# A nanobody against a bacterial nucleotidyltransferase domain

A phenylalanine on one helix of the target, a bacterial polymerase beta nucleotidyltransferase domain-containing protein, sat among framework and CDR side chains of the starting nanobody. All structures and binding outcomes here were predicted by computer, and none was measured.

Target: MILITKELPDEFKDDIIEAIKILNNAGCKEVYIFGSLVRGNYNEFSDIDIAVRGLSKKIFFEIGGKLLMNLKHKFDLVELEEGNSFSEFIEENEVFIRVA

Starting nanobody: QVQLVESGGGLVQAGDSLTLSCAASGRTFSTYSMGWFRQHPGKEREFVASIDSGDGSTYYADSVKGRFTISRDDVKNMVYLQMNSLKPEDTAVYYCAAEGRSYLSSRPSSTFYWGQGTQVTVSS

Computed backbone of the complex, before any changes:
């Protein structure tokens, strides 16, 4: 399910929708936006910070490449997994908006 | 930031082997997952292989499993793609790619980078 809220900036919504389509087709369970787009301190050059659950490690690199090819804005992609210190740091320090 | 330069492409015959190399610059190469994509004429880039920064796990597209091997040398900051039993279908521009994590300021991020590509042509 694609969940686009009015809280996300309009100029990034086309890319967010495209990212969700790619990630859903890859079998992701959950897709979130975080970072400057959520905090509100973005500009036209801001990255789209994307966090996911349920994206297989087997295809993570592949899907990152597909996003790189298809999104107009720069992006970051993070897998949220238990027991990973990088993931835990992001979860403890960021506010997420679920978009799928 | 990381810069990636591919080399080792060329014209070969079906059944031949070829090794592609990717030289990576940057202070934290060992923290990057590395990989290869390829672009066939008139097609989008497709995934070929990747090697994880942590435990060194490797992953391959089904079309190359058993024929291609990815490896890395973190001392020399090099990534290799050994391509065996090459087929005309393997003809493509091959791109080295990196996925890096950064703890810039107080906020970690994960970004993807591409090289400029190297041409591999496999004649029948």
């Amino acid at each position: 399910m694609i969940l686009i809220t009015k809280e996300l900036p309009d100029e990034f919504k086309d890319d967010i929708i495209e990212a969700i389509k790619i990630l859903n087709n890859a079998g992701c369970k959950e897709v979130y936006i975080f970072g400057s787009l959520v905090r509100g301190n973005y500009n036209e050059f801001s990255d789209i910070d994307i966090a996911v659950r349920g994206l297989s490690k087997k295809i993570f690199f592949e899907i990152g490449g597909k996003l790189l090819m298809n999104l107009k804005h720069k992006f970051d992609l993070v897998e949220l997994e238990e027991g990973n210190s990088f993931s835990e740091f992001i979860e403890e320090n960021e506010v997420f908006i679920r978009v799928a | 930031q990381v810069q990636l330069v591919e080399s080792g492409g060329g014209l070969v015959q079906a059944g031949d082997s070829l090794t592609l190399s990717c030289a990576a610059s940057g202070r934290t190469f060992s923290t990057y997952s590395m990989g290869w994509f390829r672009q066939h004429p008139g097609k989008e880039r497709e995934f070929v292989a990747s090697i994880d920064s942590g435990d060194g796990s490797t992953y391959y597209a089904d079309s190359v499993k058993g024929r291609f091997t990815i490896s890395r040398d973190d001392v020399k900051n090099m990534v290799y793609l050994q391509m065996n039993s090459l087929k005309p279908e393997d003809t493509a521009v091959y791109y080295c790619a990196a996925e890096g994590r950064s703890y810039l300021s107080s906020r970690p991020s994960s970004t993807f980078y591409w090289g400029q590509g190297t041409q591999v042509t496999v004649s029948s």

Numbering runs sequentially along each chain, without an antibody scheme. That phenylalanine, target Phe61, met binder Ser33, Phe37, Phe47, Ser50, Ala97, Glu99 and Phe112. Each variant was built on and compared with the incumbent, the best design up to that point.

## Variant 1

Carrying glycine 35 to proline in CDR1 and serine 50 to aspartate in CDR2, the binder formed a weaker predicted interaction than the starting design. Binder Ser50 had rested against target Phe61, which Gly35 grazed, but the variant could not be placed reliably. A charge beside the ring or a proline-strained backbone could have been responsible.

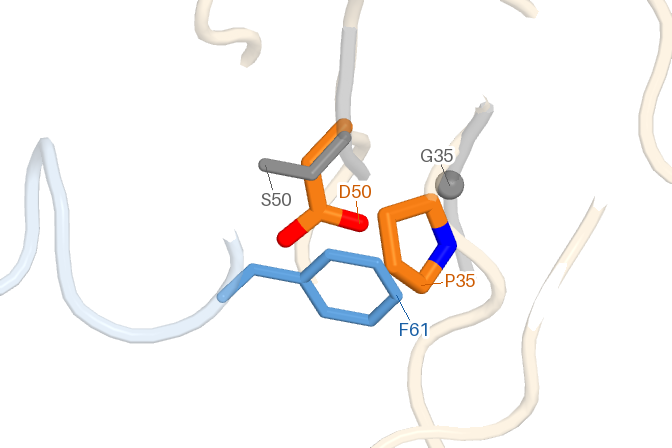
Serine 50 to aspartate and glycine 35 to proline on the earlier pose near target Phe61, with old side chains gray, new ones orange and target residues blue. The close-ups each come from a single predicted structure, whose polar contacts are dashed; a bond that most other predictions lack is treated as absent in the text.

## Variant 2

When glutamate 99 to phenylalanine was introduced into CDR3, predicted binding improved, and the edit was kept. Both side chains lay against target Phe60 and Phe61, but a nonpolar ring probably suited those aromatics better than a carboxylate, which is costly to bury. The gain came despite a lost salt bridge from binder Arg107 to target Asp49.

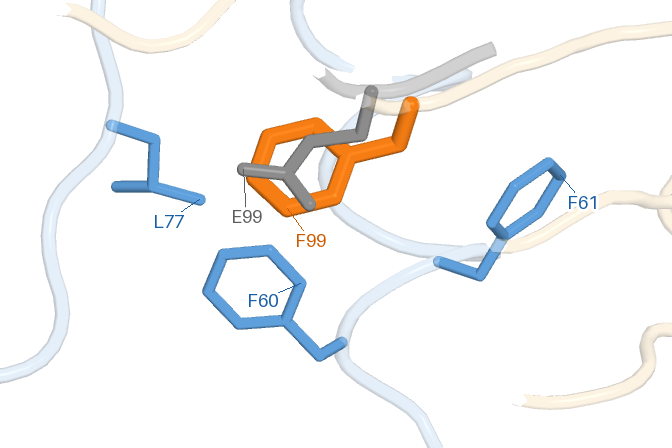
Glutamate 99 to phenylalanine, with target Phe60, Phe61 and Leu77.

## Variant 3

Serine 106 to glutamine and serine 109 to glycine, both in CDR3, together placed the binder above the incumbent in predicted binding, and both were retained. The serines had only brushed the target. Gln106 found no lasting partner, while the Gly109 backbone hydrogen-bonded to target Asp47, perhaps helped by glycine's flexibility. Binder Tyr103 gained target Ile90 and a hydrogen bond to Glu94, while binder Pro108 left target Phe86 and Ile90.

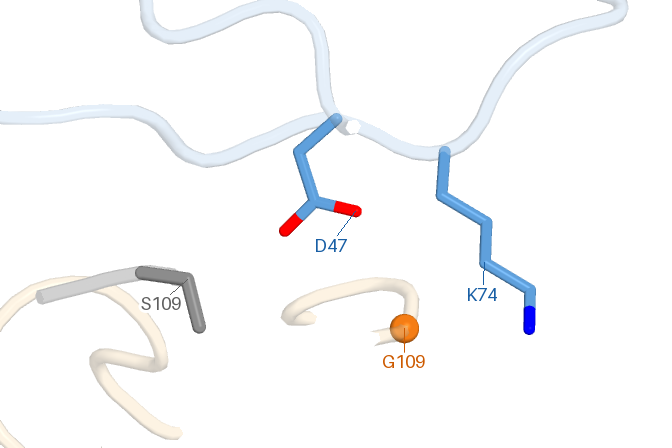
Serine 109 to glycine, with the old binder laid onto the new pose near target Asp47 and Lys74.

## Variant 4

The binder was modified through tyrosine 59 to asparagine in CDR2 and arginine 107 to asparagine in CDR3, and its predicted affinity fell. Tyr59 had spanned target Lys57 and Lys58, whereas Asn59 reached only Lys58. Position 107 had no stable contact either way. Losing a broad ring against the lysines' hydrocarbon stems is a plausible cause, though the edits were not separated.

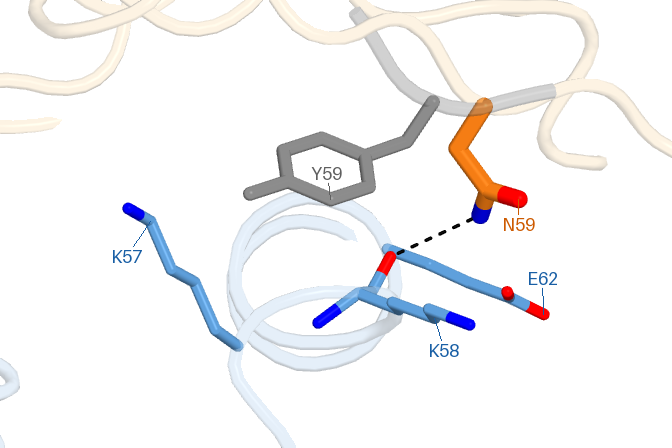
Tyrosine 59 to asparagine, with target Lys57, Lys58 and Glu62.

## Variant 5

With serine 53 to proline in CDR2, plus serine 105 to threonine and threonine 111 to glutamine in CDR3, predicted binding went up, giving a new incumbent. None of the new residues held the target, and Gln111 gave up the threonine's hydrogen bonds to the backbone of target Phe75. The pose shifted, bringing binder Phe99 off target Phe60 and onto Gly64 and Gly65, and binder Arg101 onto Phe60. The benefit may have been indirect and cannot be assigned to one edit.

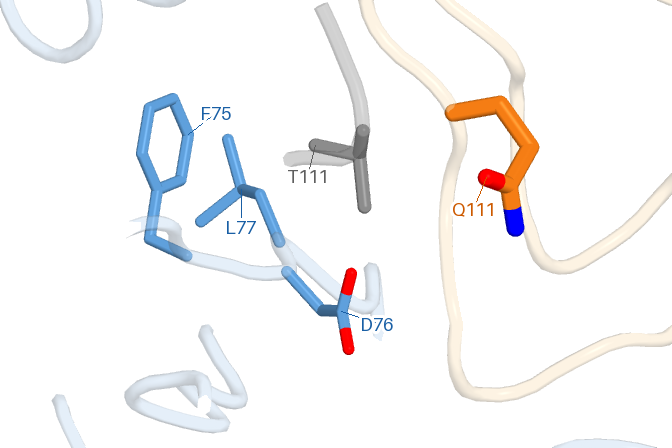
Threonine 111 to glutamine, with target Phe75, Asp76 and Leu77.

## Variant 6

Carrying phenylalanine 99 to tyrosine, the binder was predicted to hold the target less tightly than the incumbent. Phe99 had covered target Phe61, Gly64 and Gly65; Tyr99 lay on Phe60 and Phe61 and hydrogen-bonded to the Leu77 backbone. The pose moved, and binder Ser102 lost target Val78 and Glu79. Satisfying the hydroxyl may have cost better contacts elsewhere.

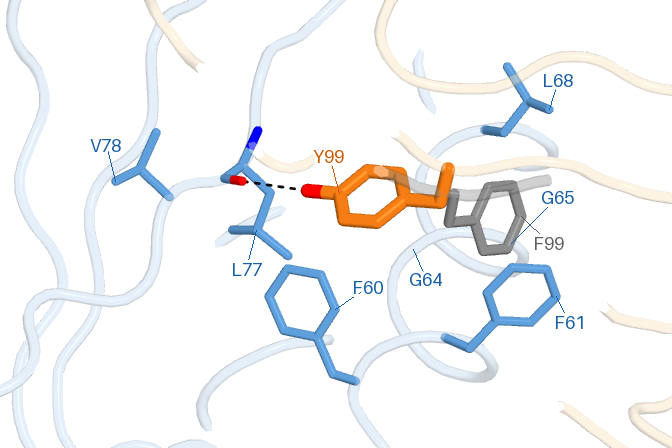
Phenylalanine 99 to tyrosine, with target Phe60, Phe61, Gly64, Gly65 and Leu77.

## Variant 7

When proline 108 to leucine entered CDR3, modelled binding declined. In this incumbent Pro108 nestled against target Phe34, Phe86 and Ile90, but Leu108 made no lasting contact. Binder Tyr103 took over that patch in a shifted pose, while binder Arg101 and Ser102 lost their polar links to target Glu79. Proline's rigidity probably helped shape the loop.

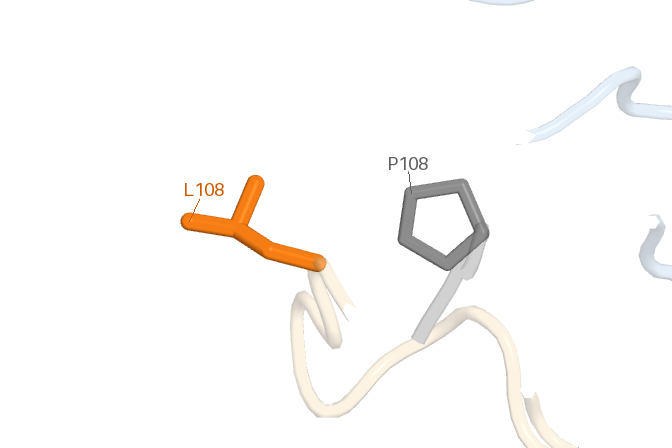
Proline 108 to leucine, with the old binder laid onto the new pose and no target residue near enough to draw.

## Variant 8

Methionine 34 to proline in CDR1, together with phenylalanine 99 to isoleucine, put the binder below the incumbent in predicted binding. Position 34 only skimmed target Phe61 before and after. Ile99 kept target Phe61 and Gly64 and traded Gly65 for Phe60. These modest changes explain little, and the proline may instead have disturbed the nanobody's fold.

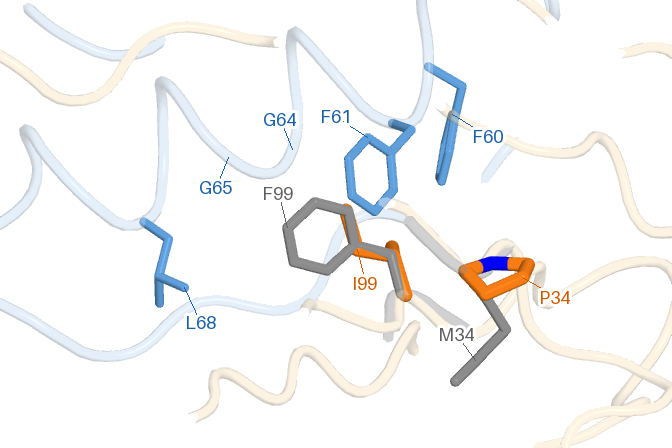
Phenylalanine 99 to isoleucine and methionine 34 to proline, with target Phe60, Phe61, Gly64 and Gly65.

## Variant 9

Phenylalanine 99 to valine was the sole edit, and predicted affinity held about steady, so the incumbent stayed. Val99 sat against target Phe60 and Phe61 without reaching Gly64 or Gly65. A small hydrophobic side chain apparently sufficed, suggesting that nonpolar contact here mattered more than aromaticity.

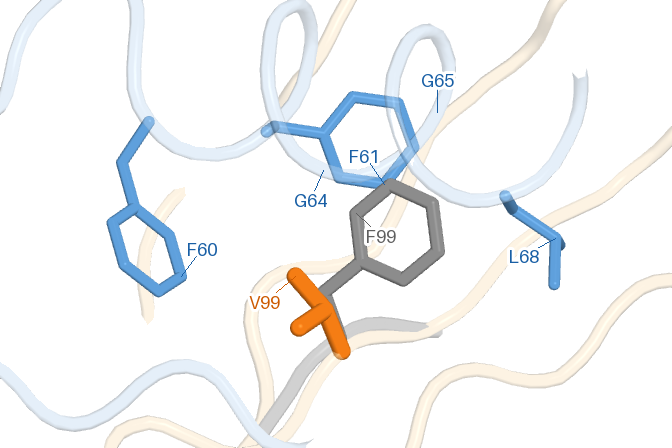
Phenylalanine 99 to valine, with target Phe60, Phe61, Gly64 and Gly65.

## Variant 10

With glycine 35 to arginine, plus serine 110 to arginine and phenylalanine 112 to tyrosine in CDR3, predicted binding went down sharply. Binder Gly35 had been just within reach of target Phe61, Ser110 had hydrogen-bonded to target Asp76 and Leu77, and Phe112 had leaned on target Phe75. No dependable pose emerged. Bulky arginines may have crowded the interface, but any of the edits could have contributed.

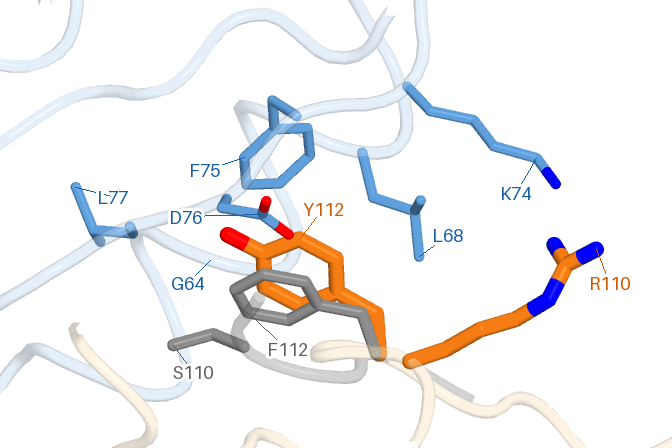
Serine 110 to arginine and phenylalanine 112 to tyrosine on the earlier pose, near target Phe75, Asp76 and Leu77.

## Variant 11

Carrying glycine 109 to asparagine, serine 110 to arginine and phenylalanine 112 to isoleucine, the binder formed a far weaker predicted interaction. This part of CDR3 had run along the target strand from Phe75 to Leu77, and the variant's placement was uncertain. Arg110 was shared with variant 10, making it a suspect, but both variants also replaced Phe112.

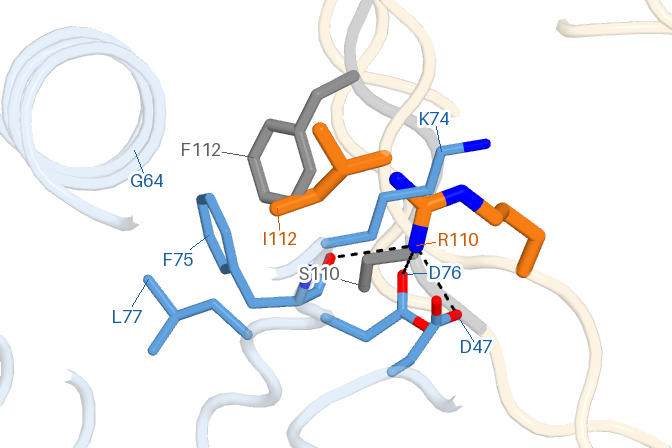
Phenylalanine 112 to isoleucine and serine 110 to arginine, with target Phe75, Asp76 and Leu77.

## Variant 12

When phenylalanine 99 to arginine and glutamine 106 to glycine were introduced, computed binding declined. Like Tyr99, Arg99 left target Gly64 and Gly65 and hydrogen-bonded to the Leu77 backbone, and the shifted pose again detached binder Ser102 from target Val78 and Glu79. A polar tip at 99 may therefore misalign the loop, although Gly106 also lost the glutamine's contact with target Phe86.

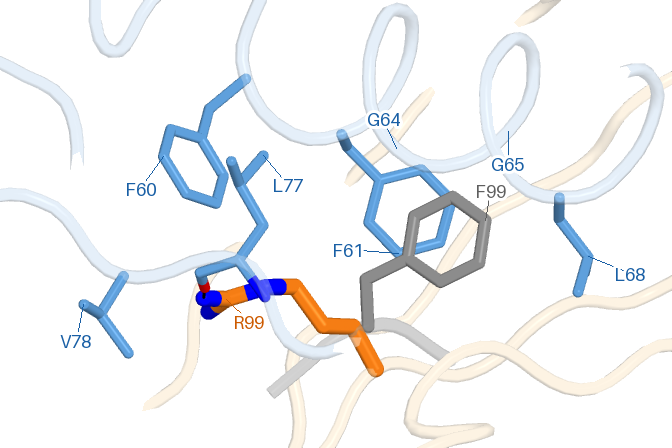
Phenylalanine 99 to arginine, with target Phe60, Phe61, Gly64, Gly65 and Leu77.

## Variant 13

Phenylalanine 99 to glycine left the binder below the incumbent in predicted binding. Without a side chain, position 99 lost target Gly64 and Gly65 and scarcely reached Phe61. Binder Tyr103, Pro108 and Ser110 also shed contacts. Set beside valine, this suggests that the position needed some nonpolar bulk, or a less flexible backbone.

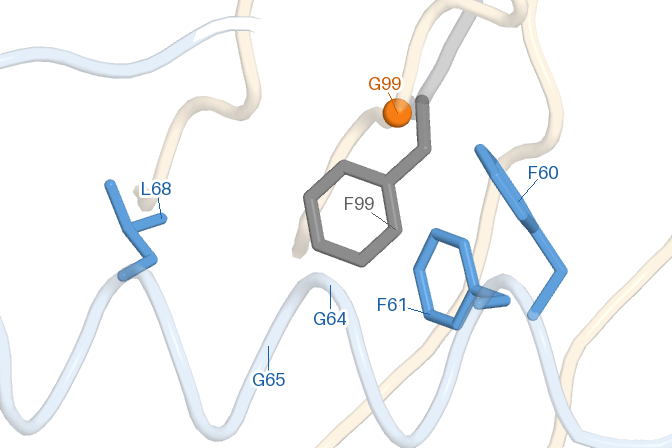
Phenylalanine 99 to glycine, with target Phe60, Phe61, Gly64 and Gly65.

## Variant 14

The binder was altered through tyrosine 59 to valine and phenylalanine 112 to leucine, and its expected affinity fell steeply. Val59 still met target Lys58 and Leu112 still met target Phe75, although binder Ser110 lost its hydrogen bond to target Asp76. The contacts do not account for so large a drop. Smaller aliphatic side chains may have filled the space less well than the rings.

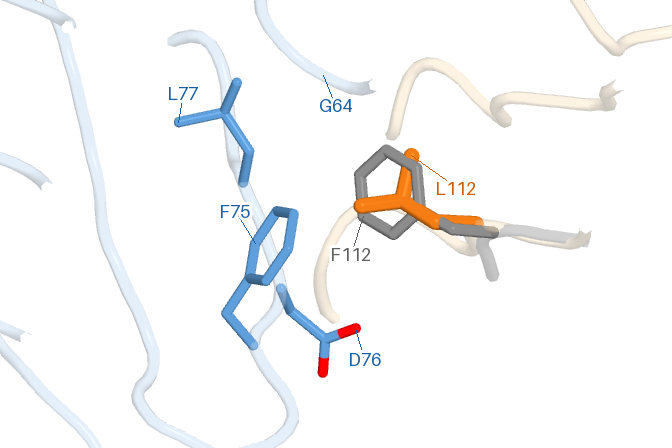
Phenylalanine 112 to leucine, with target Gly64, Phe75, Asp76 and Leu77.

## Variant 15

With glycine 100 to proline, arginine 101 to glutamine and tyrosine 103 to phenylalanine, all in CDR3, predicted binding went down. Position 100 remained at the fringe of target Phe60. Gln101 lost the arginine's contact with Phe60 and its salt bridge to target Glu79, and Phe103 moved from target Glu79 and Glu81 to Asn84. This acidic edge plausibly preferred the charge and hydroxyl, though neither was tested alone.

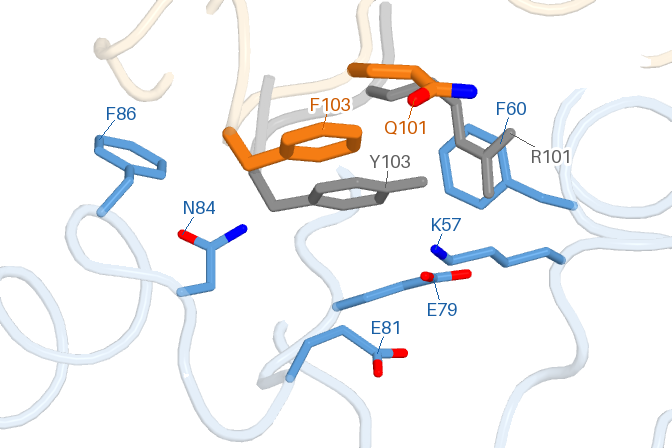
Tyrosine 103 to phenylalanine and arginine 101 to glutamine, with target Phe60, Glu79, Glu81 and Asn84.

## Variant 16

Carrying aspartate 52 to glutamate in CDR2, the binder formed a stronger predicted interaction than the incumbent, and the edit was kept. Both acids only grazed target Lys57. However, binder Asp55 gained a salt bridge to that lysine, and binder Ser33 and Phe99 settled against target Phe60. The longer side chain seems to have acted through its neighbours.

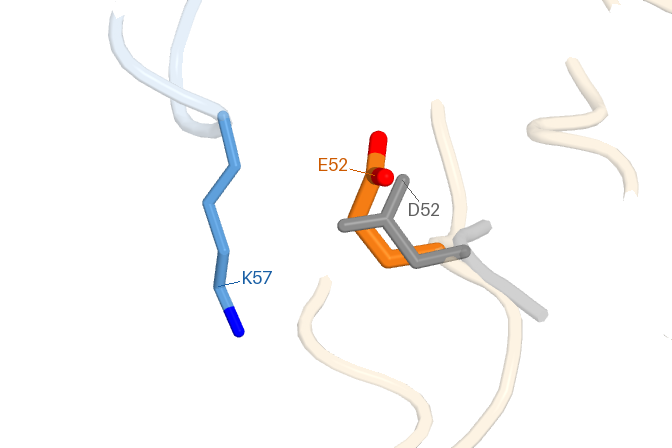
Aspartate 52 to glutamate, with target Lys57.

## What the target wants from a binder

The best design was variant 16, which combined the edits of variants 2, 3, 5 and 16. Its interface was modelled confidently, and its predicted binding far exceeded that of the start.

Final nanobody: QVQLVESGGGLVQAGDSLTLSCAASGRTFSTYSMGWFRQHPGKEREFVASIEPGDGSTYYADSVKGRFTISRDDVKNMVYLQMNSLKPEDTAVYYCAAFGRSYLTQRPGSQFYWGQGTQVTVSS

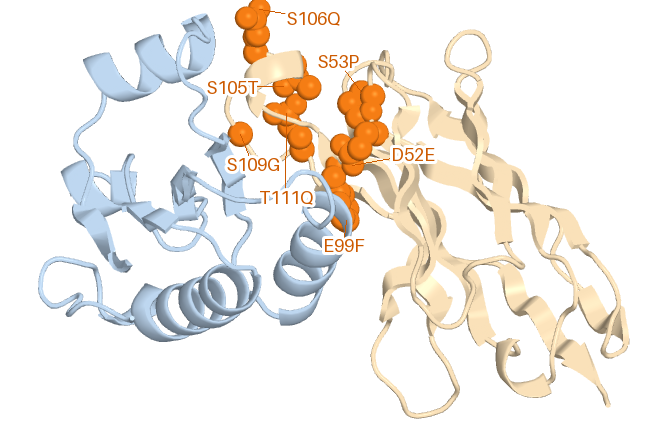
The final complex, with the target pale blue, the binder pale orange and side chains that differ from the start as orange spheres.

The predictions favor nonpolar cover over target Phe60, Phe61, Gly64, Gly65 and Leu68. Binder Phe37, Phe47, Phe99 and Phe112 supplied much of it, with Trp114 on target Leu68 and Met69. Position 99 did best with phenylalanine or valine. Every variant replacing Phe112 or Tyr59 fared worse, though always with other edits present.

Around that core, the predictions favor complementary charges: binder Arg101 facing target Glu79, and binder Asp55 facing target Lys57, with glutamate nearby at binder position 52. They also favor Ser102 and Tyr103 along the acidic edge, Pro108 against target Phe86, and small residues at 109 and 110 that hydrogen-bond to the strand at target Phe75 and Asp76.

They weigh against polar side chains or glycine at binder position 99, and against leucine at 108. Less certainly, because these edits came in combinations, they discourage arginine at 35 or 110, aspartate at 50, and proline at 34, 35 or 100.